# Mutating an antibody Fv against a phage ABA sandwich domain-containing protein

The target is a phage ABA sandwich domain-containing protein from an Oscillospiraceae bacterium.

Target sequence (residues cited without a prefix): MFNEIKTEKDIQDFIDKTNSLHDGYIVGLQYTNDVHTNVDENGYFKNLDATKLILRILVTSIWDTVVEIEFESLWKWQVLNDTYFGVILDTSVSFNDKGYIVWADDVWTDQNDLEGCSFAIAKSMKWRIVE

Starting Fv (H: for heavy, L: for light, each chain numbered sequentially): VH: EVQLVQSGAEVKKPGESLKISCKGSGYDFTFSLISWVRQMPGKGLEWMGFINLLQSYTNYAPSFQGQVTISADKSISTAYLQWSSLKASDTAMYYCARLMSKRRAYILDSWGQGTLVTVSS VL: DIQMTQSPSSLSASVGDRVTITCRASQSVLSFLAWYQQKPGKAPKLLIYAASTLQSGVPSRFSGSGSGTDFTLTISSLQPEDFATYYCQQLWSRPWTFGQGTKVEIK

This is the structural model for those sequences.
């Protein structure tokens, strides 16, 4: 059901099948943090990083297809709705030097300049076309 | 200062292979996109495709899909345009250009000097 | 594919003239349109992007306007160095097509 992104081929498949999210709009967003104060047998809290971000994107360039993207173990994220209601021209996915996945709603040429786009940095990213 | 320096002019025969280059300097090439643009003699400009070096992803205009190969070598800051078997109709000027995204607006802000490819029988 | 049609294909003008070049897209490209100047034997030079934003280092006599399908490049007072061919390009939907060009010649 979901397609996980682990390799550069997975990135290429995502971009090809979603038309780079071209003419896409974020139509839904759900952030959850299922942190638990349950303790292990030594009295330490377990599973304190249970963050999840789900984006639903209407991609009008491929017959109004809805793409759902799920990020887990978030480092940082931002959603902007500034230029043309936050329309997505293209999207990019990369791996940073710590092994996190970086998704952005723009094809950027400076990894350090994510301020001007919607983005998510997380340990995992998976996606599906919602039918 | 951003510069794109292309390889020199080529004179080839039909059926020969060719790989031309575009070397970037003055910016971090590993976080760049390079487009290729064809200009046939006396004609206008045609966008051929680009390579996204960060994602190792290429995209081609439909008319060039399967006709050329766009590639790069990050270690030497160089992008390539390649033909496996040239045709006389490939005679043209070929430009590389740096693709930038500024607030969701693409621009081709820096262009190489061009590589003239002449294919004659 | 989005087709870009420029008008006129060529024009003759004198130094000091106001020059207007139009570009029409076959479907909306919002404001994702660029204008280029190309002189013989040289690479194109970016003049305007996002329909109306002047590229750094481009003289203020150049201006762009329009959105959707209809766009205009204006040179307010033509200078000797402005005799060239001008291209529009849409950068909304791949393939990123150019107009056929407008040659501006000395009268």
């Amino acid at each position: 059901m979901f397609n996980e992104i682990k390799t550069e081929k997975d990135i290429q498949d995502f971009i090809d099948k979603t038309n780079s999210l071209h003419d896409g709009y974020i139509v839904g967003l759900q952030y959850t943090n299922d942190v638990h104060t349950n303790v292990d047998e030594n009295g330490y809290f377990k599973n304190l990083d249970a963050t999840k971000l789900i984006l639903r994107i209407l991609v009008t360039s491929i017959w109004d297809t809805v793409v759902e993207i799920e990020f887990e173990s978030l480092w940082k994220w931002q959603v902007l709705n500034d230029t043309y209601f936050g329309v997505i021209l293209d999207t990019s996915v990369s791996f940073n030097d710590k092994g996190y996945i970086v998704w952005a709603d723009d094809v950027w040429t400076d990894q350090n300049d994510l301020e001007g786009c919607s983005f998510a940095i997380a340990k995992s990213m998976k996606w599906r076309i919602v039918e | 200062e951003v510069q794109l320096v292309q390889s020199g002019a080529e004179v080839k025969k039909p059926g020969e292979s060719l790989k031309i280059s575009c070397k970037g300097s003055g910016y971090d090439f590993t976080f760049s996109l390079i487009s290729w643009v064809r200009q046939m003699p006396g004609k206008g400009l045609e966008w051929m495709g680009f390579i996204n070096l960060l994602q190792s992803y290429t995209n081609y205009a439909p008319s060039f899909q399967g006709q050329v190969t766009i590639s790069a070598d990050k270690s030497i800051s160089t992008a390539y345009l390649q033909w496996s078997s040239l045709k006389a109709s490939d005679t043209a000027m070929y430009y590389c250009a740096r693709l930038m995204s500024k607030r969701r607006a693409y621009i081709l802000d820096s262009w190489g000097q061009g590589t003239l490819v002449t294919v004659s029988s | 594919d989005i087709q870009m049609t420029q008008s006129p294909s060529s024009l003759s003008a004198s130094v000091g003239d106001r020059v207007t070049i139009t570009c029409r897209a076959s479907q909306s490209v919002l404001s994702f349109l660029a204008w280029y100047q190309q002189k013989p034997g040289k690479a194109p030079k970016l003049l305007i992007y996002a329909a109306s934003t002047l590229q750094s280092g481009v003289p203020s006599r150049f201006s762009g306007s329009g959105s959707g399908t209809d766009f205009t490049l204006t040179i307010s007072s033509l200078q000797p160095e402005d005799f060239a061919t001008y291209y529009c390009q849409q950068l909304w939907s791949r393939p990123w097509t150019f107009g056929q060009g407008t040659k501006v010649e000395i009268k």

All structures and outcomes here are computer predictions, and none was measured at the bench.

## Trial 1: H:S56G/H:S101L

This trial replaced two hydrogen-bonding serines. H:S56 in CDR-H2 bonded to E8 on a target helix, and H:S101 in CDR-H3 bonded to D106 in a loop.

The variant ranked worse than the starting design, which remained the running best. It could not be placed on the target reliably, so there were no new contacts to interpret. Neither glycine nor leucine offers a hydroxyl to a carboxylate, which may explain the result, though either mutation could have been responsible.

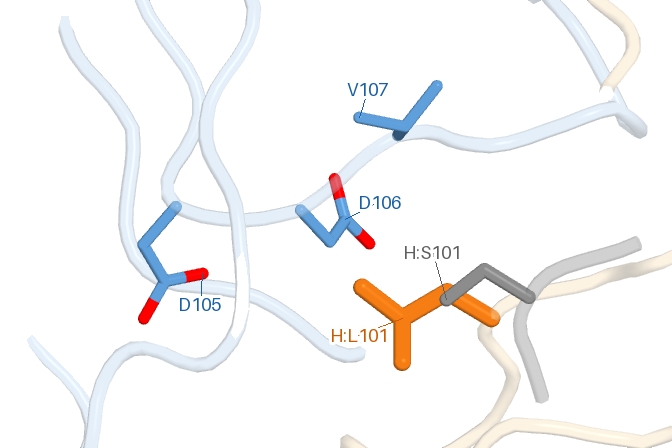
H:S101L near D105, D106 and V107, with the old side chain in gray, the new one in orange and target residues in blue. Dashes in these pictures mark polar contacts in a single prediction; a bond that most other predictions lack is treated as absent in the text.

## Trial 2: H:Q55N

In CDR-H2, H:Q55 lay against I11 and S92 and hydrogen-bonded to the backbone of V93, where a target helix meets a strand. Asparagine keeps the amide on a side chain one carbon shorter.

The modelled interface improved greatly, and this became the running best. H:N55 kept the I11 contact and the V93 bond but no longer reached S92. Elsewhere, H:F31 picked up D110 and H:Y106 gained a hydrogen bond to D106. The shorter amide probably made the same backbone bond with less flexibility and let neighboring loops settle more favorably.

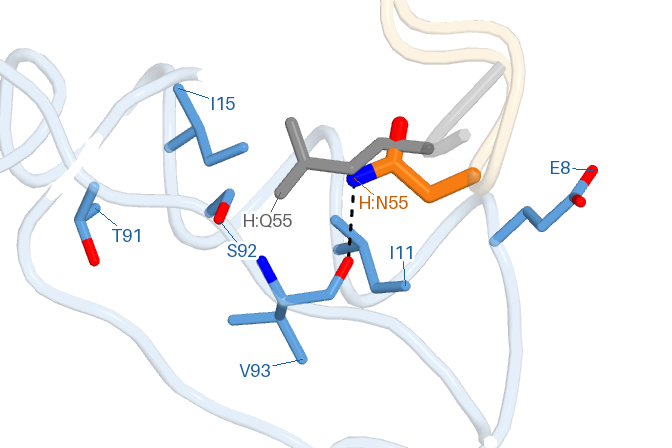
H:Q55N with E8, I11, I15, S92 and V93.

## Trial 3: H:S56Y/H:R104F

Aromatic rings replaced H:S56, the partner of E8, and H:R104 in CDR-H3. The arginine had formed salt bridges with D82 and D105, touched G86 and hydrogen-bonded to the V87 backbone.

The pair scored far below the running best and was dropped. H:Y56 only grazed E8 and Q12, while H:F104 rested against T83. H:R103 took up a salt bridge with D82, but L:S31 lost its hold on Y84. An uncharged ring seems a poor match for the acidic loops around H:104, although the lost E8 bond may also have mattered.

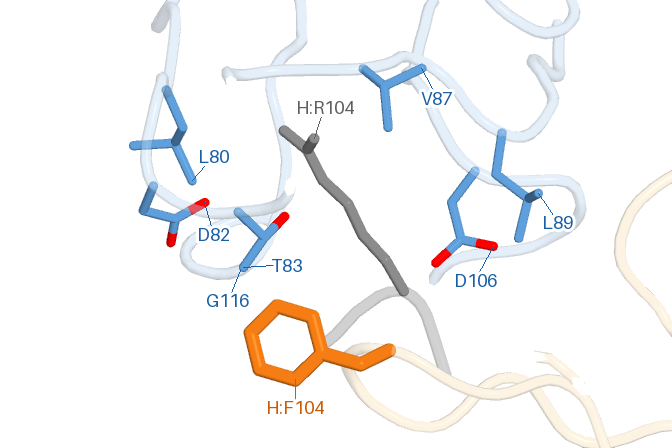
H:R104F with D82, T83, V87, L89 and D106.

## Trial 4: H:L53V/L:L91Y

H:L53 in CDR-H2 had no persistent contact with the target, and L:L91 in CDR-L3 only brushed L89.

This variant ranked better, so both mutations were carried forward. H:V53 still made no lasting contact, and L:Y91 remained at the fringe of L89. The differences lay elsewhere: H:R104 bonded to the T83 backbone, L:F32 met V87 and L:W92 made a backbone hydrogen bond with H22, while H:Y106 lost its bond to D90. The benefit was plausibly indirect, through loop shape, and cannot be assigned to either mutation.

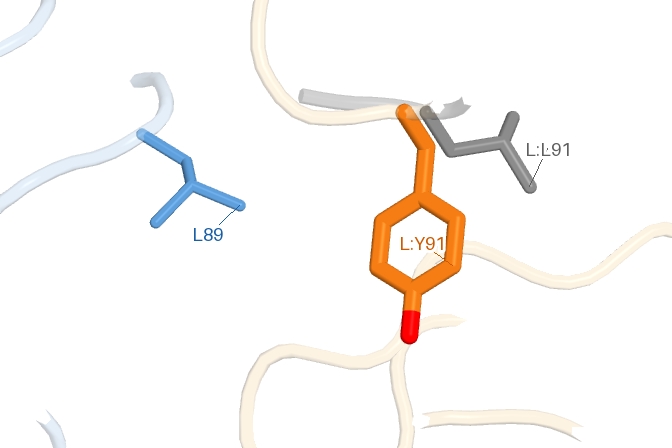
L:L91Y beside L89.

## Trial 5: H:F31M/L:R94L

H:F31 in CDR-H1 lay along T109, D110 and Q111, and L:R94 in CDR-L3 formed a salt bridge with D90. Both became nonpolar, nonaromatic residues.

The result fell far below the running best, with no dependable binding arrangement predicted, and neither mutation was kept. Leucine cannot pair with D90, making the lost charge a reasonable suspect. Exchanging a rigid ring for flexible methionine could also have contributed.

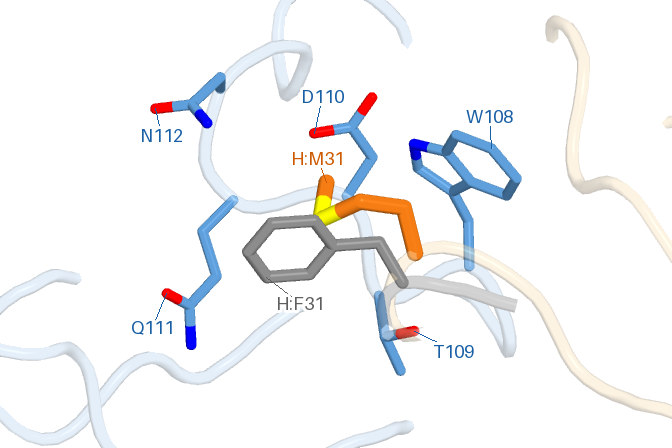
H:F31M, laid onto the earlier design's pose, with W108, T109, D110 and Q111.

## Trial 6: H:F31L/H:I107A

H:F31, still alongside T109 to Q111, became leucine. H:I107 in CDR-H3, which did not regularly touch the target, was trimmed to alanine.

The modelled interface improved, giving a new running best. H:L31 sat against W108 and hydrogen-bonded to it through its own backbone, while H:A107 stayed out of contact. H:R103 gained salt bridges with D105 and D106, although H:S101 lost its D106 bond and H:M100 left W108. A better fit beside W108 and a shift in CDR-H3 are both possible explanations, and the trial did not separate them.

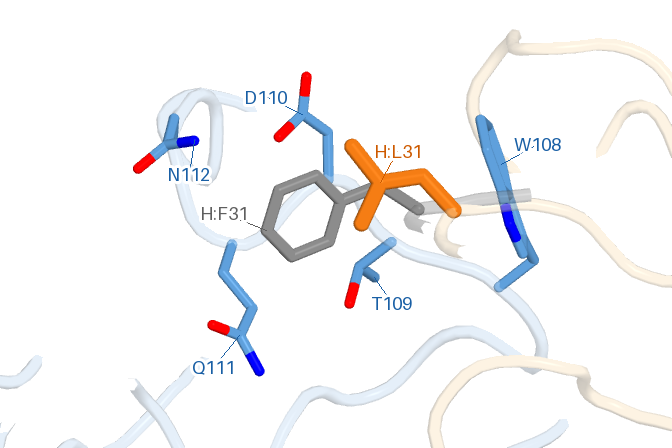
H:F31L with W108, T109, D110 and Q111.

## Trial 7: H:Y106H/L:S31R

H:Y106 in CDR-H3 nestled among L89, D90, D106 and V107, hydrogen-bonding to D106 and the V107 backbone. L:S31 in CDR-L1 hydrogen-bonded to Y84.

Together the mutations ranked far worse and were discarded. H:H106 still touched L89 and V107 and bonded to D90 and D106, but lost the V107 backbone bond. L:R31 leaned on Y84 without bonding to it. H:L33 also lost W108, and H:F50 lost V107. Histidine may have been too short to stand in for tyrosine, though the bulkier residue beside Y84 could share the blame.

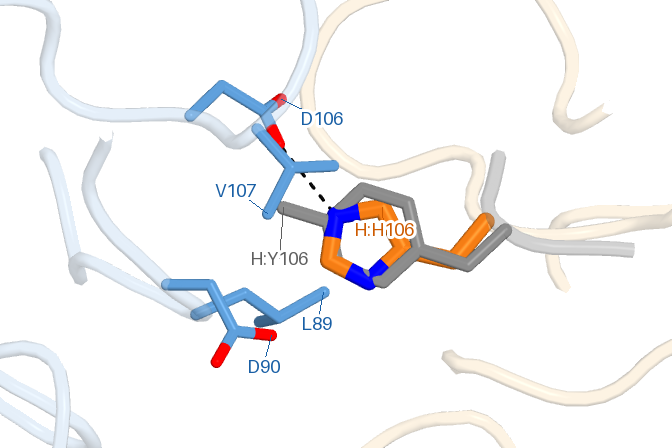
H:Y106H among L89, D90, D106 and V107.

## Trial 8: H:L33I/L:S93G

H:L33 in CDR-H1 contacted the hydrophobic pair V107 and W108, while L:S93 in CDR-L3 was only marginally in touch with H22.

The variant scored above the running best and replaced it. H:I33 covered the same hydrophobic pair, and L:G93 stayed peripheral. Its neighbor L:W92 gained another hydrogen bond with H22, while H:R103 lost its D106 salt bridge and its bond to the D105 backbone. Glycine may have let CDR-L3 adjust, or isoleucine's branching may have fitted more snugly; neither was tested alone.

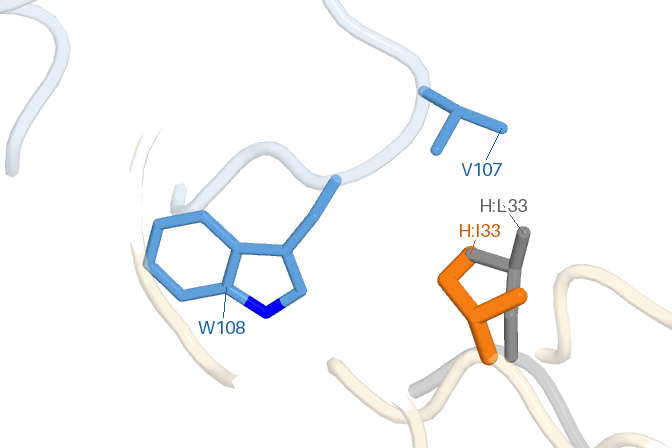
H:L33I against V107 and W108.

## Trial 9: H:I33H/H:N52Y

Both positions faced V107. H:I33 made nonpolar contact with it and W108, and H:N52 in CDR-H2 hydrogen-bonded to its backbone.

The modelled interface deteriorated, so the running best stood. H:H33 retained V107 but lost W108. H:Y52 gave up the backbone bond and merely skimmed V93, S94 and W108, and the bond from H:S56 to E8 disappeared. New polar contacts elsewhere did not compensate. A polar ring probably suited the hydrophobic pair less well, and tyrosine may have been too large for the asparagine's place.

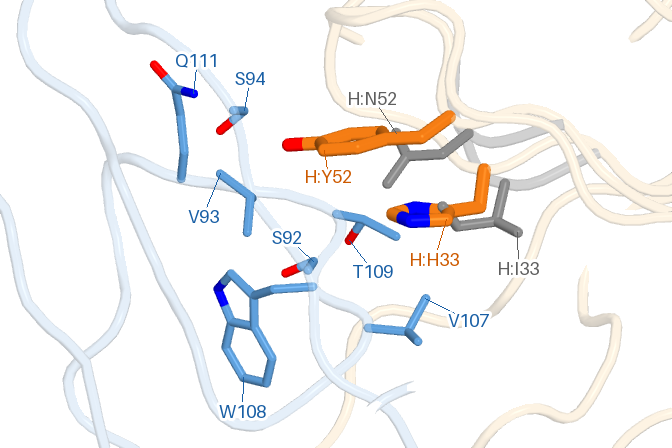
H:I33H/H:N52Y with V93, S94, V107 and W108.

## Trial 10: H:L31Y

This mutation put an aromatic ring back at H:31, where leucine touched D110 and made a backbone hydrogen bond with W108.

The ranking was essentially unchanged, and leucine stayed. H:Y31 kept the D110 contact but lost the W108 bond, while H:R103 regained its links to D105 and D106. Those changes may have offset each other. The position appeared to accept either side chain, which cautions against crediting trial 6 simply to removing a ring.

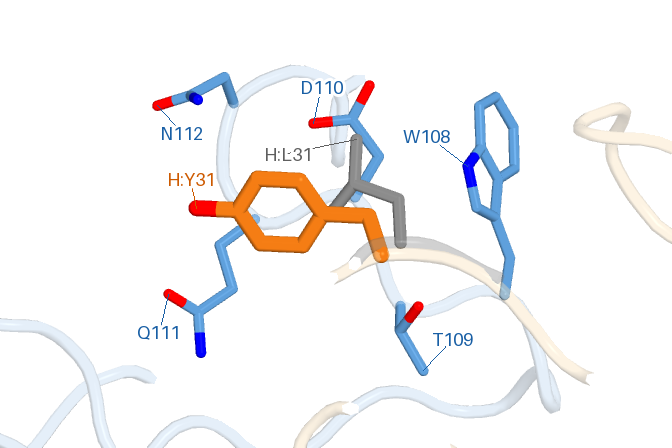
H:L31Y with W108, T109, D110 and Q111.

## Trial 11: H:Y57G

H:Y57 in CDR-H2 lay across Q12 and I15 on the target helix and hydrogen-bonded to D16. Glycine removed its whole side chain.

The variant ranked far worse and was set aside. H:G57 kept only a faint contact with Q12. Its neighbors suffered too, with H:N55 losing I11 and H:S56 losing E8. The tyrosine likely anchored this loop to the helix, its ring covering I15 while its hydroxyl reached D16. Glycine's flexibility may have added to the cost.

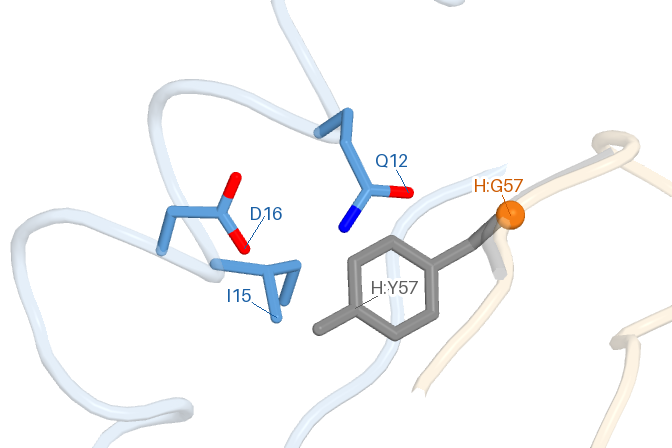
H:Y57G facing Q12, I15 and D16.

## Trial 12: H:Y57R

The same tyrosine, with its contacts to Q12, I15 and D16, was next changed to arginine.

This scored below the running best, though less severely than glycine, and tyrosine was retained. H:R57 turned to form a salt bridge with E8 and a hydrogen bond to the V93 backbone. H:N55 lost both V93 and I11, and H:L54 lost S94. Arginine apparently competed with the asparagine for its partner while abandoning the tyrosine's patch of helix, a cost that the new salt bridge did not repay.

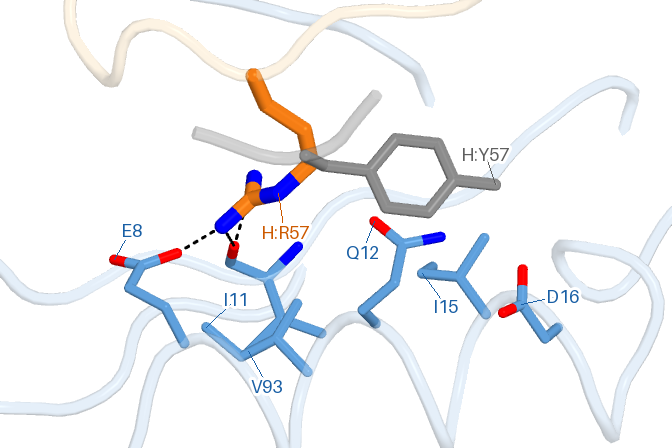
H:Y57R with E8, Q12, I15, D16 and V93.

## Trial 13: H:N55F/H:R104K

H:N55 touched I11 and bonded to the V93 backbone. H:R104 had a salt bridge with D82, hydrogen bonds to T83 and the V87 backbone, and a bond from its own backbone to D106.

The modelled interface deteriorated sharply, and neither mutation was adopted. H:F55 lay along S92, V93 and S94 without a hydrogen bond, and CDR-H2 lost its bonds to E8 and D16. H:K104 kept the V87 and D106 bonds but paired with D105, leaving D82 and T83. Phenylalanine cannot replace an amide's hydrogen bonding, and lysine lacks arginine's broad spread of donors, so either may have been costly.

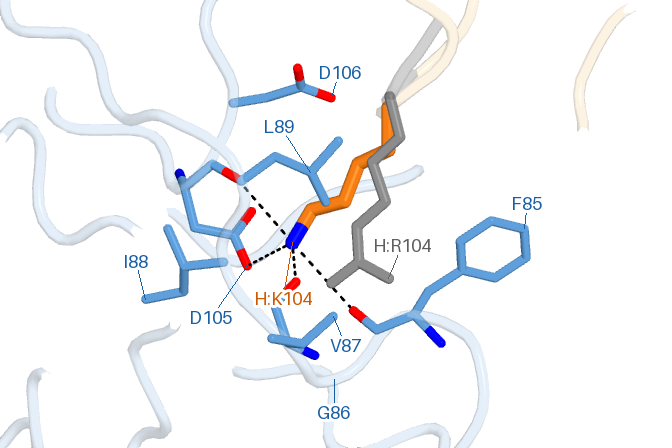
H:R104K with V87, L89, D105 and D106.

## Trial 14: H:Y106R

Here arginine replaced H:Y106, whose ring sat among L89, D90, D106 and V107 and which bonded to D106 and the V107 backbone.

It ranked worse, leaving tyrosine in place. H:R106 still touched L89 and V107 and formed a salt bridge with D90, but the bonds to D106 and V107 were gone. As with histidine, engaging D90 did not make up for the losses. This partly hydrophobic site seemed to prefer tyrosine's ring and hydroxyl to a positive charge.

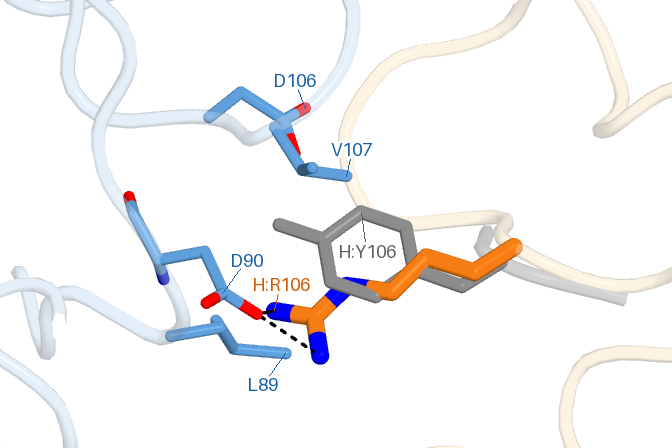
H:Y106R among L89, D90, D106 and V107.

## Trial 15: L:R94K

Lysine replaced L:R94, the CDR-L3 salt-bridge partner of D90, preserving the charge.

The two versions ranked about level, and the running best kept arginine. L:K94 maintained the salt bridge and added a hydrogen bond to S20, while H:R103 lost touch with G116. Either basic residue appeared adequate, consistent with the suspicion about lost charge in trial 5.

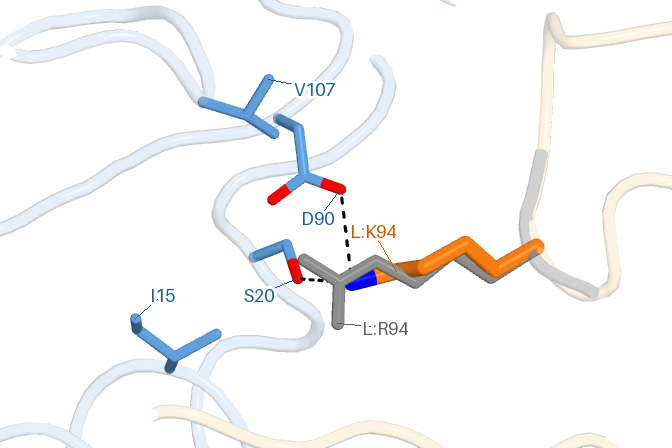
L:R94K with I15, S20, D90 and V107.

## The overall best design

The best design came from trial 8 and carried H:F31L/H:L33I/H:L53V/H:Q55N/H:I107A/L:L91Y/L:S93G. It ranked far better than the starting Fv, and its interface was predicted with confidence.

Final sequence: VH: EVQLVQSGAEVKKPGESLKISCKGSGYDFTLSIISWVRQMPGKGLEWMGFINVLNSYTNYAPSFQGQVTISADKSISTAYLQWSSLKASDTAMYYCARLMSKRRAYALDSWGQGTLVTVSS VL: DIQMTQSPSSLSASVGDRVTITCRASQSVLSFLAWYQQKPGKAPKLLIYAASTLQSGVPSRFSGSGSGTDFTLTISSLQPEDFATYYCQQYWGRPWTFGQGTKVEIK

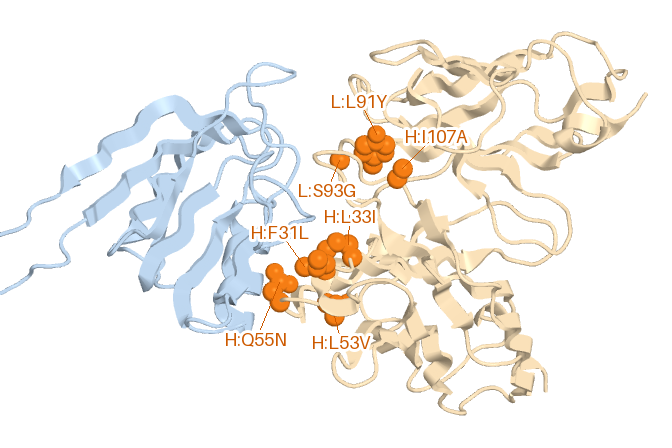
The final complex, with the target in pale blue, the binder in pale orange and side chains that differ from the start as orange spheres.

## What this target wants from a binder

The predictions favor a short amide at H:55, bonding to the V93 backbone, and tyrosines at H:57 and H:106. The first tyrosine covers I15 and reaches D16, while the second fits between L89 and V107 and bonds to D106. Single mutations support all three choices.

Evidence from paired mutations is less direct. It points to arginine at H:104 for D82 and its loop, a branched hydrophobe at H:33 for V107 and W108, and small polar residues at H:52, H:56 and L:31. L:W92 against H22 and L89, and L:L30 and L:F32 against Y84, also carry the modelled interface but were never varied.

The models accept arginine or lysine at L:94 opposite D90, and leucine or tyrosine at H:31. Positions with little direct contact are worth exploring, since trial 4 improved the prediction through those alone. The predictions argue against stripping basic residues from acidic partners, putting bulky rings in place of CDR-H2's small hydrogen-bonding residues, or trading either key tyrosine for a salt bridge, however acidic the target looks.